# A nanobody interface with a bacterial histidine triad nucleotide-binding protein

The starting design was a 119-residue nanobody that lay against a bacterial histidine triad nucleotide-binding protein with all three CDRs and part of its framework. All structures and binding outcomes described here were predicted by computation, and none was measured.

Target sequence: MCVFCQIIKKQINSEIVYEDEKMMVIKDINPKAPVHLLLFPKRHIESLVTLRLKDRLLIEGLIWKAKSLAEEQGFASNGYKLVLNCGQGAGQVVPHLHLHLLSGADFSKWPV

Starting nanobody: EVQLVESGGGLVQAGGSLRLFCAASGFTFENDVDAWLRQAPGKRREWVALISKSGNTLYAKSVKDRFTISRDNAKNTVSLQMNSLKPEDTAIYFCAKISYSGFFGTISWGQGTQVTVSS

Folding the sequences together gives this model.
Amino acid sequence: MCVFCQIIKKQINSEIVYEDEKMMVIKDINPKAPVHLLLFPKRHIESLVTLRLKDRLLIEGLIWKAKSLAEEQGFASNGYKLVLNCGQGAGQVVPHLHLHLLSGADFSKWPV
Amino acid sequence: EVQLVESGGGLVQAGGSLRLFCAASGFTFENDVDAWLRQAPGKRREWVALISKSGNTLYAKSVKDRFTISRDNAKNTVSLQMNSLKPEDTAIYFCAKISYSGFFGTISWGQGTQVTVSS
Repeated sequence: MCVFCQIIKKQINSEIVYEDEKMMVIKDINPKAPVHLLLFPKRHIESLVTLRLKDRLLIEGLIWKAKSLAEEQGFASNGYKLVLNCGQGAGQVVPHLHLHLLSGADFSKWPV
Repeated sequence: EVQLVESGGGLVQAGGSLRLFCAASGFTFENDVDAWLRQAPGKRREWVALISKSGNTLYAKSVKDRFTISRDNAKNTVSLQMNSLKPEDTAIYFCAKISYSGFFGTISWGQGTQVTVSS
């Protein structure tokens, strides 16, 4: 069981920013920017590789929620990054599809 | 390459305590999160405790207030103090180190150490 599944089942405490029937948004325990949120579906989907056509709207929902959070929390005008790592070779550590939402760092020093 | 070695496992009676240690051998790399996981017989591996480089911690509910993860940066070790052990805590315990360069994360695993809690 991955750590996000344990968090969804409330078996591990986390700082929850948003939750609904289909998704959860938490603060990263080890933030890389002043704003660093993780958005993921409650259904365990390992990565984009295993995403099925019937589940494609989950990705749309994550992106829309990230946009909404940036506006609601007041950092949209500062700019923000969305990062989705697919696979271990791209640096995905937790094998549960998730989107990083980051803002407030000096991104000019980042490779992308 | 960093190799992780767990120690401190063994047989203990219910209600007892053990302290596990995780030491990195070889050159250490920058890491952002250390963790302990466990795998009981016939079950999937589960996350037990996590600690970030800044000291933020997370615990599984089943071990909260009984287990404590801590990091000794001077010795490059991570430990898990396990108190009030129950037979349900019987498992192979693994340490893990997660290192980041930006958002590119890599994970290193230990070989595991057996903890057996008898009634």

Numbering is sequential along each chain and follows no antibody scheme. In the binder's framework, Arg45, Trp47 and Lys61 hydrogen bonded to target Met1, Gln6 and Gln11, respectively. CDR1 and CDR2 covered target Ile29 and Asn30, and binder Asp32 formed a salt bridge with target Lys32. From CDR3, Phe103 reached a pocket containing target Leu102 and Trp110, while neighbouring residues lay along the target loop from Gly89 to Val93. Each variant was made from the best design so far, termed the template.

## CDR2 and the tip of CDR3

The first variant changed leucine 50 to tryptophan and asparagine 56 to tyrosine, both in CDR2. Leu50 had grazed target Val3 and Ile29, while Asn56 rested on Ile29 and hydrogen bonded to its backbone. Where these mutations were made, predicted affinity slipped, and no reliable pose emerged. Either the added bulk or the loss of the amide could have been responsible.

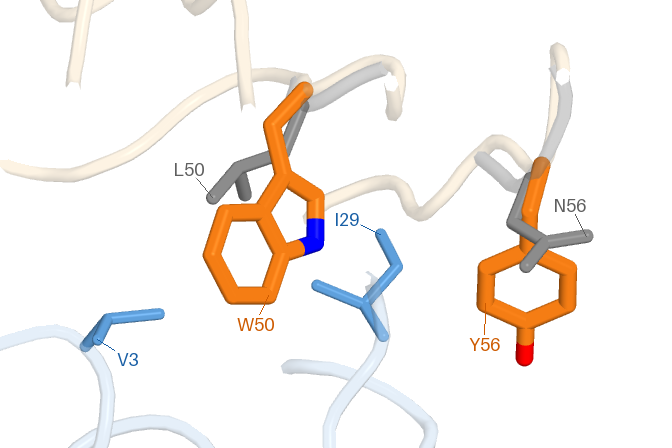
Leucine 50 to tryptophan and asparagine 56 to tyrosine, overlaid on the template's pose, with old side chains gray, new ones orange, and target Val3 and Ile29 blue. The close-ups each come from a single predicted structure, whose polar contacts are dashed; the text goes by what most predictions agree on, which may be fewer bonds.

Tyrosine 59 to glutamine, in CDR2, was paired with phenylalanine 103 to glycine. Tyr59 had brushed target Gln11, Ile12 and Asn13, whereas Phe103 sat among target Lys32, His36, His100, Leu102 and Trp110. Against the template, this variant lost on predicted affinity, and its placement was uncertain. An emptied pocket was a plausible cause, although the mutations were not separated.

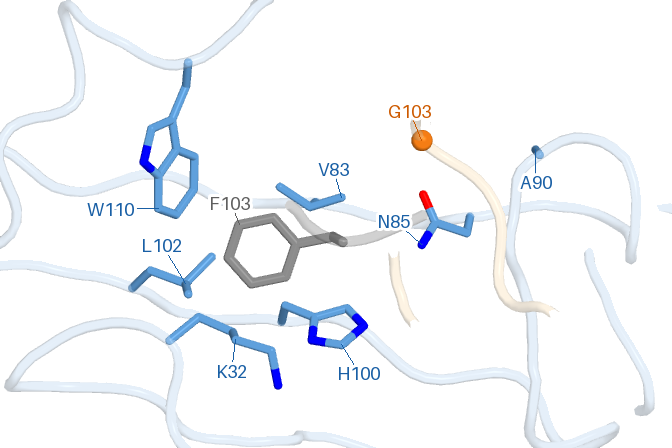
Phenylalanine 103 to glycine, overlaid on the template's pose, among target residues including Lys32, His100, Leu102 and Trp110.

Glycine 102 to asparagine was evaluated next, at a CDR3 position that had only skimmed target Lys32. The variant was predicted to bind more weakly than the template and had no well-defined pose. Glycine permits backbone angles that other residues disfavor, and the loop may have depended on that freedom.

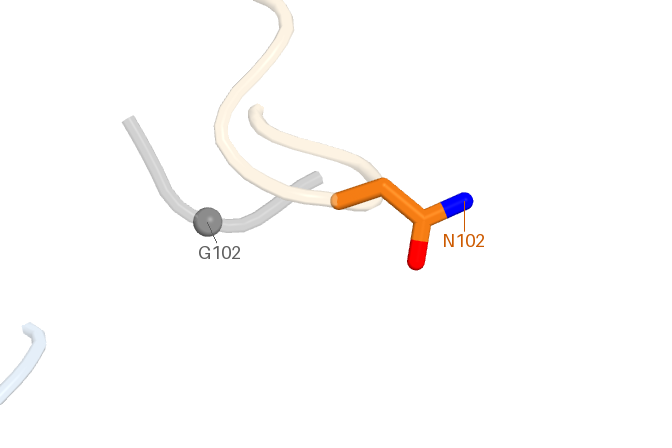
Glycine 102 to asparagine, overlaid on the template's pose.

Tyrosine 59 to asparagine altered only the CDR2 residue bordering target Gln11 to Asn13. In the prediction, this variant engaged the target less strongly than the template did and could not be placed reliably. The tyrosine's faint contacts did not explain the loss.

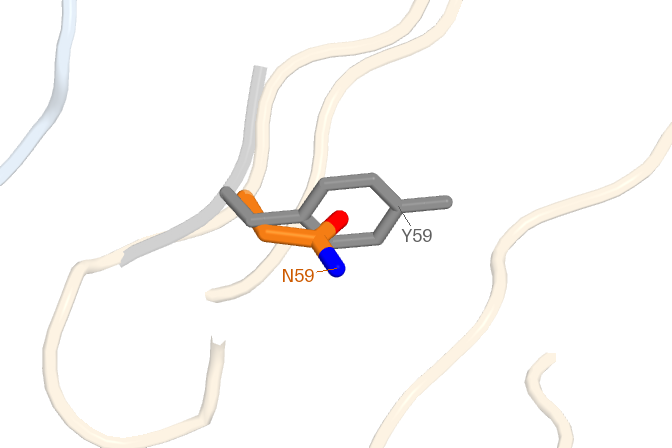
Tyrosine 59 to asparagine, superimposed on the template's pose.

## The contacts around target Val93 and Ile29

Isoleucine 98 to leucine moved a branch in a CDR3 side chain that had rested on target Val93. With leucine installed, the nanobody was predicted to be an inferior binder, with an uncertain orientation. Since the two residues are isomers, shape seemed to matter here beyond hydrophobicity.

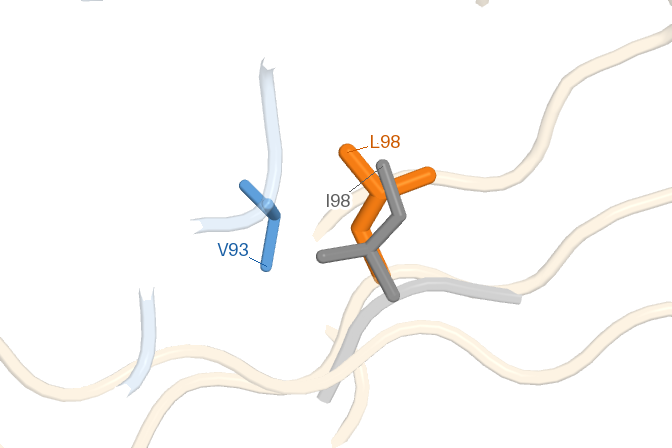
Isoleucine 98 to leucine, beside target Val93.

Isoleucine 98 to valine kept the original branching of the side chain facing target Val93 but shortened it by one carbon. With this mutation, computed affinity fell, and no dependable complex was obtained. Taken with the leucine result, this suggested that both the reach and the branching of isoleucine contributed.

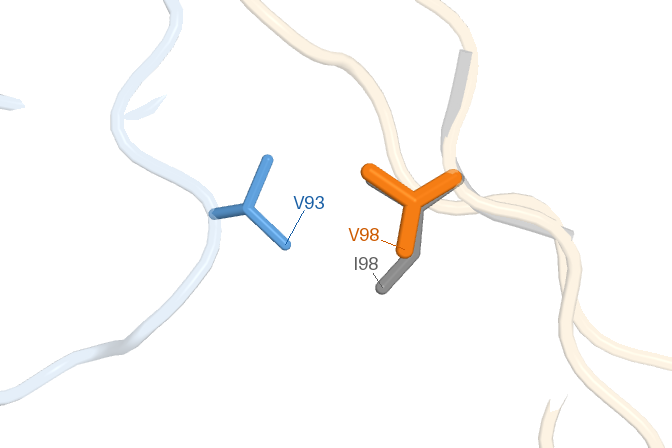
Isoleucine 98 to valine, overlaid on the template's pose near target Val93.

Phenylalanine 103 to glycine was then combined with isoleucine 107 to valine. These CDR3 residues had occupied the target's Trp110 pocket and leaned on its Val93, respectively. The variant lost to the template on predicted affinity and lacked a clear pose. Both variants carrying Gly103 had thus fared worse, consistent with a need to fill the pocket, though neither isolated that mutation.

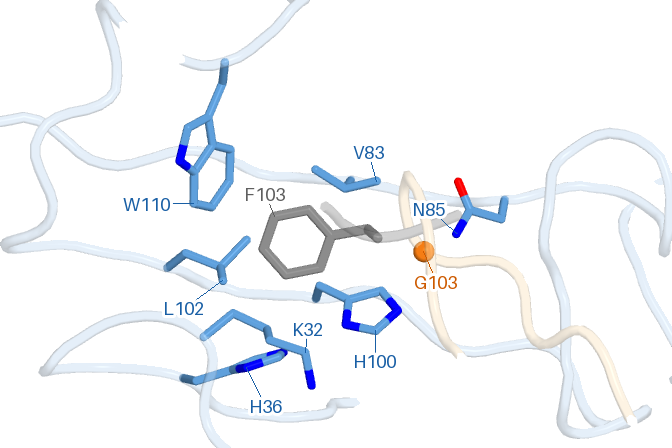
Phenylalanine 103 to glycine, overlaid on the template's pose, with target residues including His36, Val83 and Trp110.

Leucine 50 to phenylalanine was evaluated alone, where CDR2 had lightly touched target Val3 and Ile29. Modelled binding was weaker than the template's, and the geometry was unresolved. Like the earlier tryptophan, the ring may have been too bulky for this site.

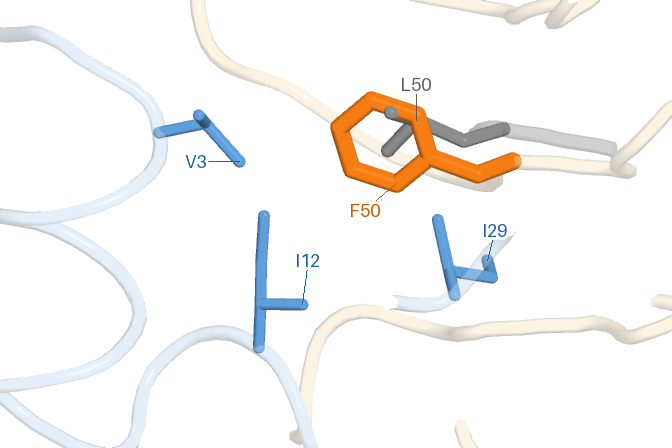
Leucine 50 to phenylalanine, near target Val3, Ile12 and Ile29.

Asparagine 56 to phenylalanine replaced the CDR2 amide that bonded to the backbone of target Ile29. This variant was predicted to engage the target less strongly than the template did, and no trustworthy pose resulted. A phenyl ring cannot supply that hydrogen bond, which probably contributed.

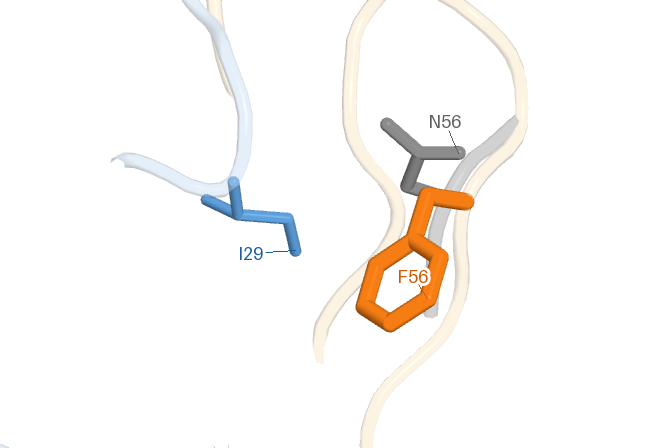
Asparagine 56 to phenylalanine, overlaid on the template's pose beside target Ile29.

## The central residues of CDR3

Tyrosine 100 to methionine exchanged a ring lying against target Lys32 for a flexible chain. With methionine installed, the design was computed to be a poorer binder and could not be positioned with confidence. The flat ring may have offered better support to the lysine's long side chain.

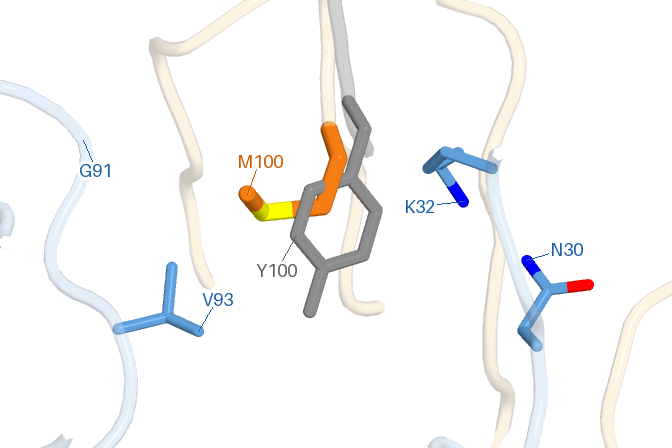
Tyrosine 100 to methionine, with target Asn30, Lys32, Gly91 and Val93.

Phenylalanine 104 to asparagine put a small amide where a ring had covered target Gly89, Ala90 and Gly91. Where this mutation was made, predicted affinity climbed, and the variant became the template. Asn104 only grazed target Asn85, Ala90 and Gly91, but binder Phe103 gained contact with target Val83. A smaller, polar residue may have suited the exposed backbone of this glycine-rich loop and let its neighbour settle differently in the pocket.

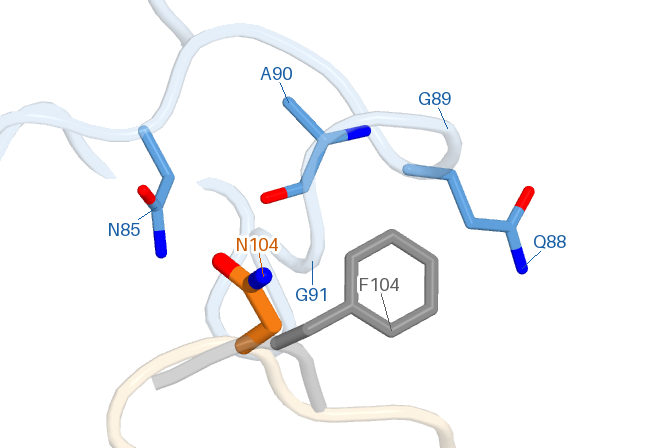
Phenylalanine 104 to asparagine, beside target Asn85 and Gln88 to Gly91.

Phenylalanine 103 to leucine followed. In the new template, Phe103 lay against target Val83, Leu102 and Trp110, and its backbone hydrogen bonded to target Asn85. Against that template, the variant won on predicted affinity and was carried forward. Leu103 kept these interactions and also reached target Lys32 and His100. Elsewhere, binder Leu58 gained contact with target Ile12, and binder Trp47 lost contact with target Cys2. The pocket apparently accommodated a compact, branched hydrophobic group better than a rigid ring.

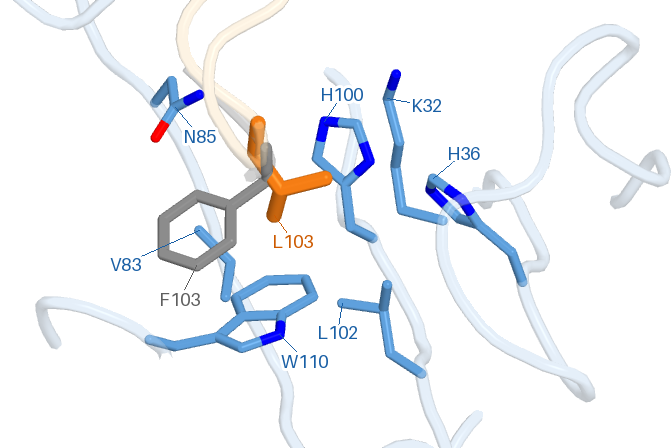
Phenylalanine 103 to leucine, among target residues including Val83, Asn85, Leu102 and Trp110.

## CDR2 and the flanks of CDR3

Lysine 53 to isoleucine, in CDR2, accompanied glycine 105 to isoleucine, in CDR3. Lys53 had scarcely reached target Asn30, while Gly105 shared a main-chain hydrogen bond with target Gly91. On evaluation, the variant was predicted to bind far more weakly than the template, with no settled pose. A branched side chain at 105 may have kept the backbones apart, although an effect of losing Lys53 could not be excluded.

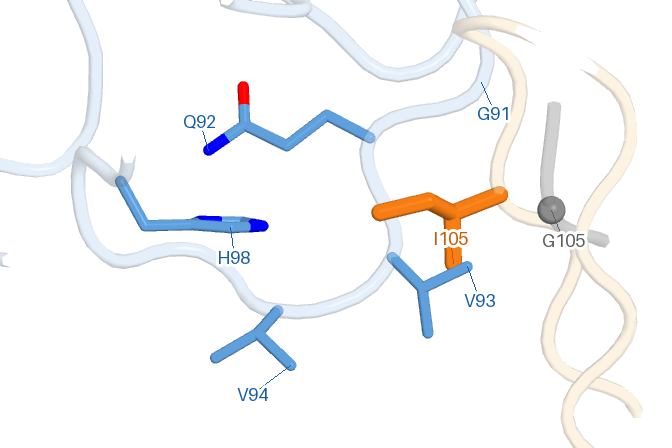
Glycine 105 to isoleucine, overlaid on the template's pose near target Gly91 to Val94 and His98.

Asparagine 56 to arginine lengthened and charged the CDR2 residue bonded to the backbone of target Ile29. In the model, this variant engaged the target about as strongly as the template did, and the template retained Asn56. Arg56 still lay against Ile29 but exchanged the hydrogen bond for a salt bridge with target Glu15. One polar interaction seemed to compensate for the other.

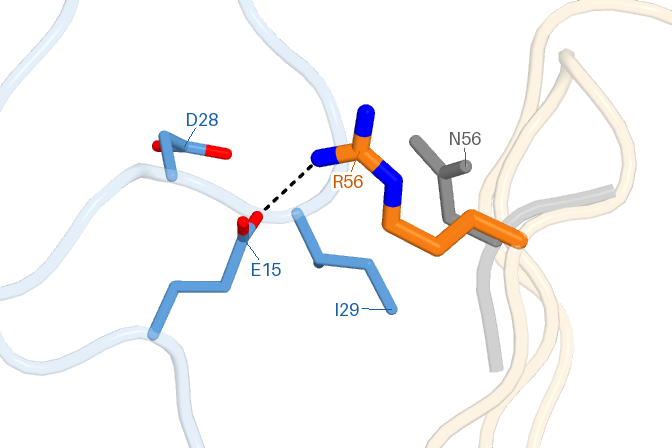
Asparagine 56 to arginine, with target Glu15, Asp28 and Ile29.

Asparagine 56 to leucine replaced the same amide beside target Ile29 with a nonpolar group of similar size. With leucine installed, the nanobody was predicted to be a far inferior binder, and its position was indeterminate. Alongside the aromatic and arginine variants, this implied that position 56 needed to make a polar interaction as well as cover Ile29.

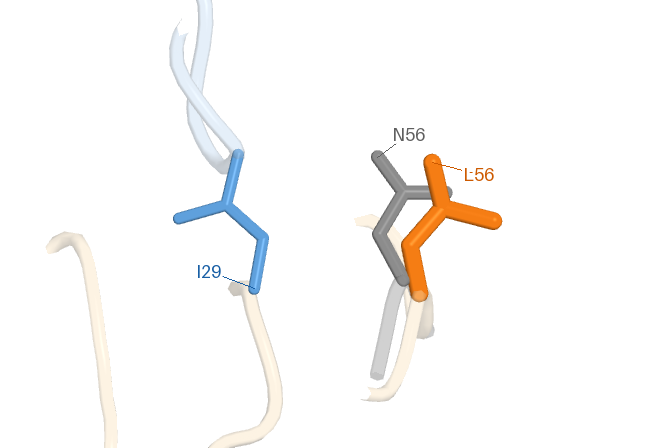
Asparagine 56 to leucine, superimposed on the template's pose beside target Ile29.

Isoleucine 107 to tyrosine enlarged a CDR3 side chain resting on target Val93. Where this mutation was made, predicted affinity dropped sharply. Tyr107 still met Val93, binder Asn31 gained a backbone hydrogen bond to target Asn30 and contact with target Lys32, and binder Asn104 settled against target Gly91. However, binder Leu103 lost its backbone hydrogen bond to target Asn85. The larger ring may have shifted CDR3 at a cost that the new contacts did not repay.

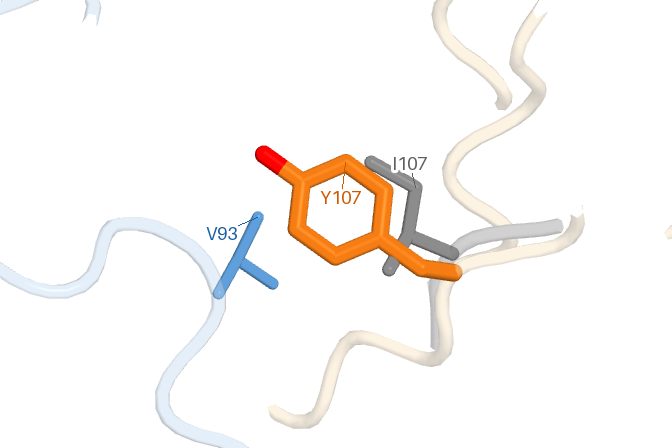
Isoleucine 107 to tyrosine, beside target Val93.

Serine 52 to leucine, in CDR2, was combined with isoleucine 98 to phenylalanine, in CDR3. The original residues had contacted target Ile29 and Val93, respectively. This variant was computed to engage the target much less strongly than the template did, and it yielded no credible pose. The result fitted the earlier sensitivity of position 98, but crowding at either site was possible.

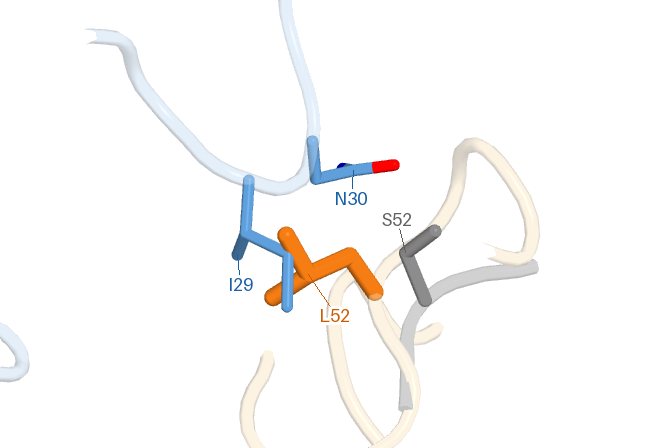
Serine 52 to leucine, overlaid on the template's pose near target Ile29 and Asn30.

Tyrosine 59 to valine, in CDR2, was made together with threonine 106 to lysine, in CDR3. Tyr59 had skirted target Gln11 to Asn13, and Thr106 had just reached target Val93. With both installed, the nanobody was predicted to be a superior binder and became the template. The new residues touched the same partners just as lightly, but binder Trp47 regained contact with target Cys2, and binder Lys61 gained packing against target Gln11. The benefit may therefore have been indirect, and it could not be assigned to either mutation.

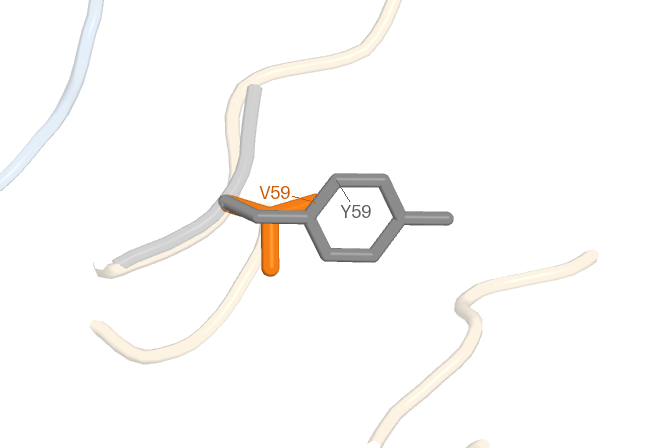
Tyrosine 59 to valine in the binder's CDR2.

## The interface as a whole

The best design carried tyrosine 59 to valine, phenylalanine 103 to leucine, phenylalanine 104 to asparagine and threonine 106 to lysine. It was predicted to bind far better than the starting nanobody, and its interface was modelled with confidence.

Final nanobody: EVQLVESGGGLVQAGGSLRLFCAASGFTFENDVDAWLRQAPGKRREWVALISKSGNTLVAKSVKDRFTISRDNAKNTVSLQMNSLKPEDTAIYFCAKISYSGLNGKISWGQGTQVTVSS

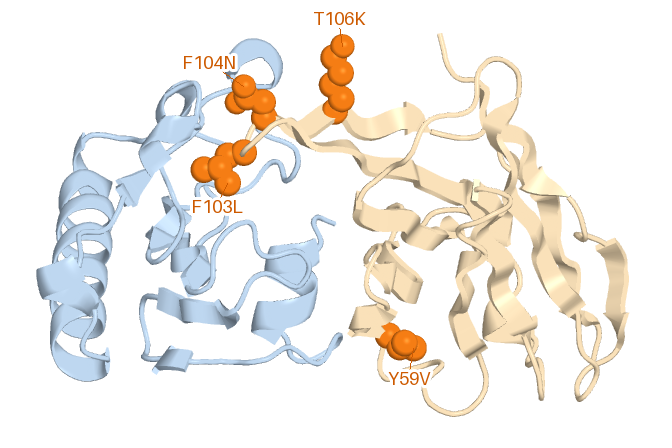
The final complex, with the target pale blue, the binder pale orange and the side chains that differ from the start as orange spheres.

The predictions favored a binder with a medium-sized hydrophobic residue at 103, where leucine filled the pocket of target Lys32, Val83, His100, Leu102 and Trp110 and kept a backbone hydrogen bond to target Asn85. Around it, they favored asparagine over phenylalanine at 104, glycine at 102, and the ring of Tyr100 against target Lys32. Isoleucines at 98 and 107 suited target Val93, while Gly105 paired with the backbone of target Gly91. In CDR2, position 56 called for a polar interaction, through asparagine to the backbone of target Ile29 or arginine to target Glu15. Binder Val33 and Leu58 added packing, and framework Arg45, Trp47 and Lys61 held the target's N-terminal region, although none of these was varied. Binder Val59 and Lys106 were supported only as a pair.

The predictions disfavored aromatic residues at binder positions 50 and 56, leucine at 56, asparagine at 59, tyrosine at 107 and even conservative replacements of Ile98. On the weaker evidence of paired mutations, they also argued against removing the side chain at 103 or adding bulk at 52 or 105. Overall, they favored closely fitting side chains and preserved polar contacts over additional hydrophobic bulk.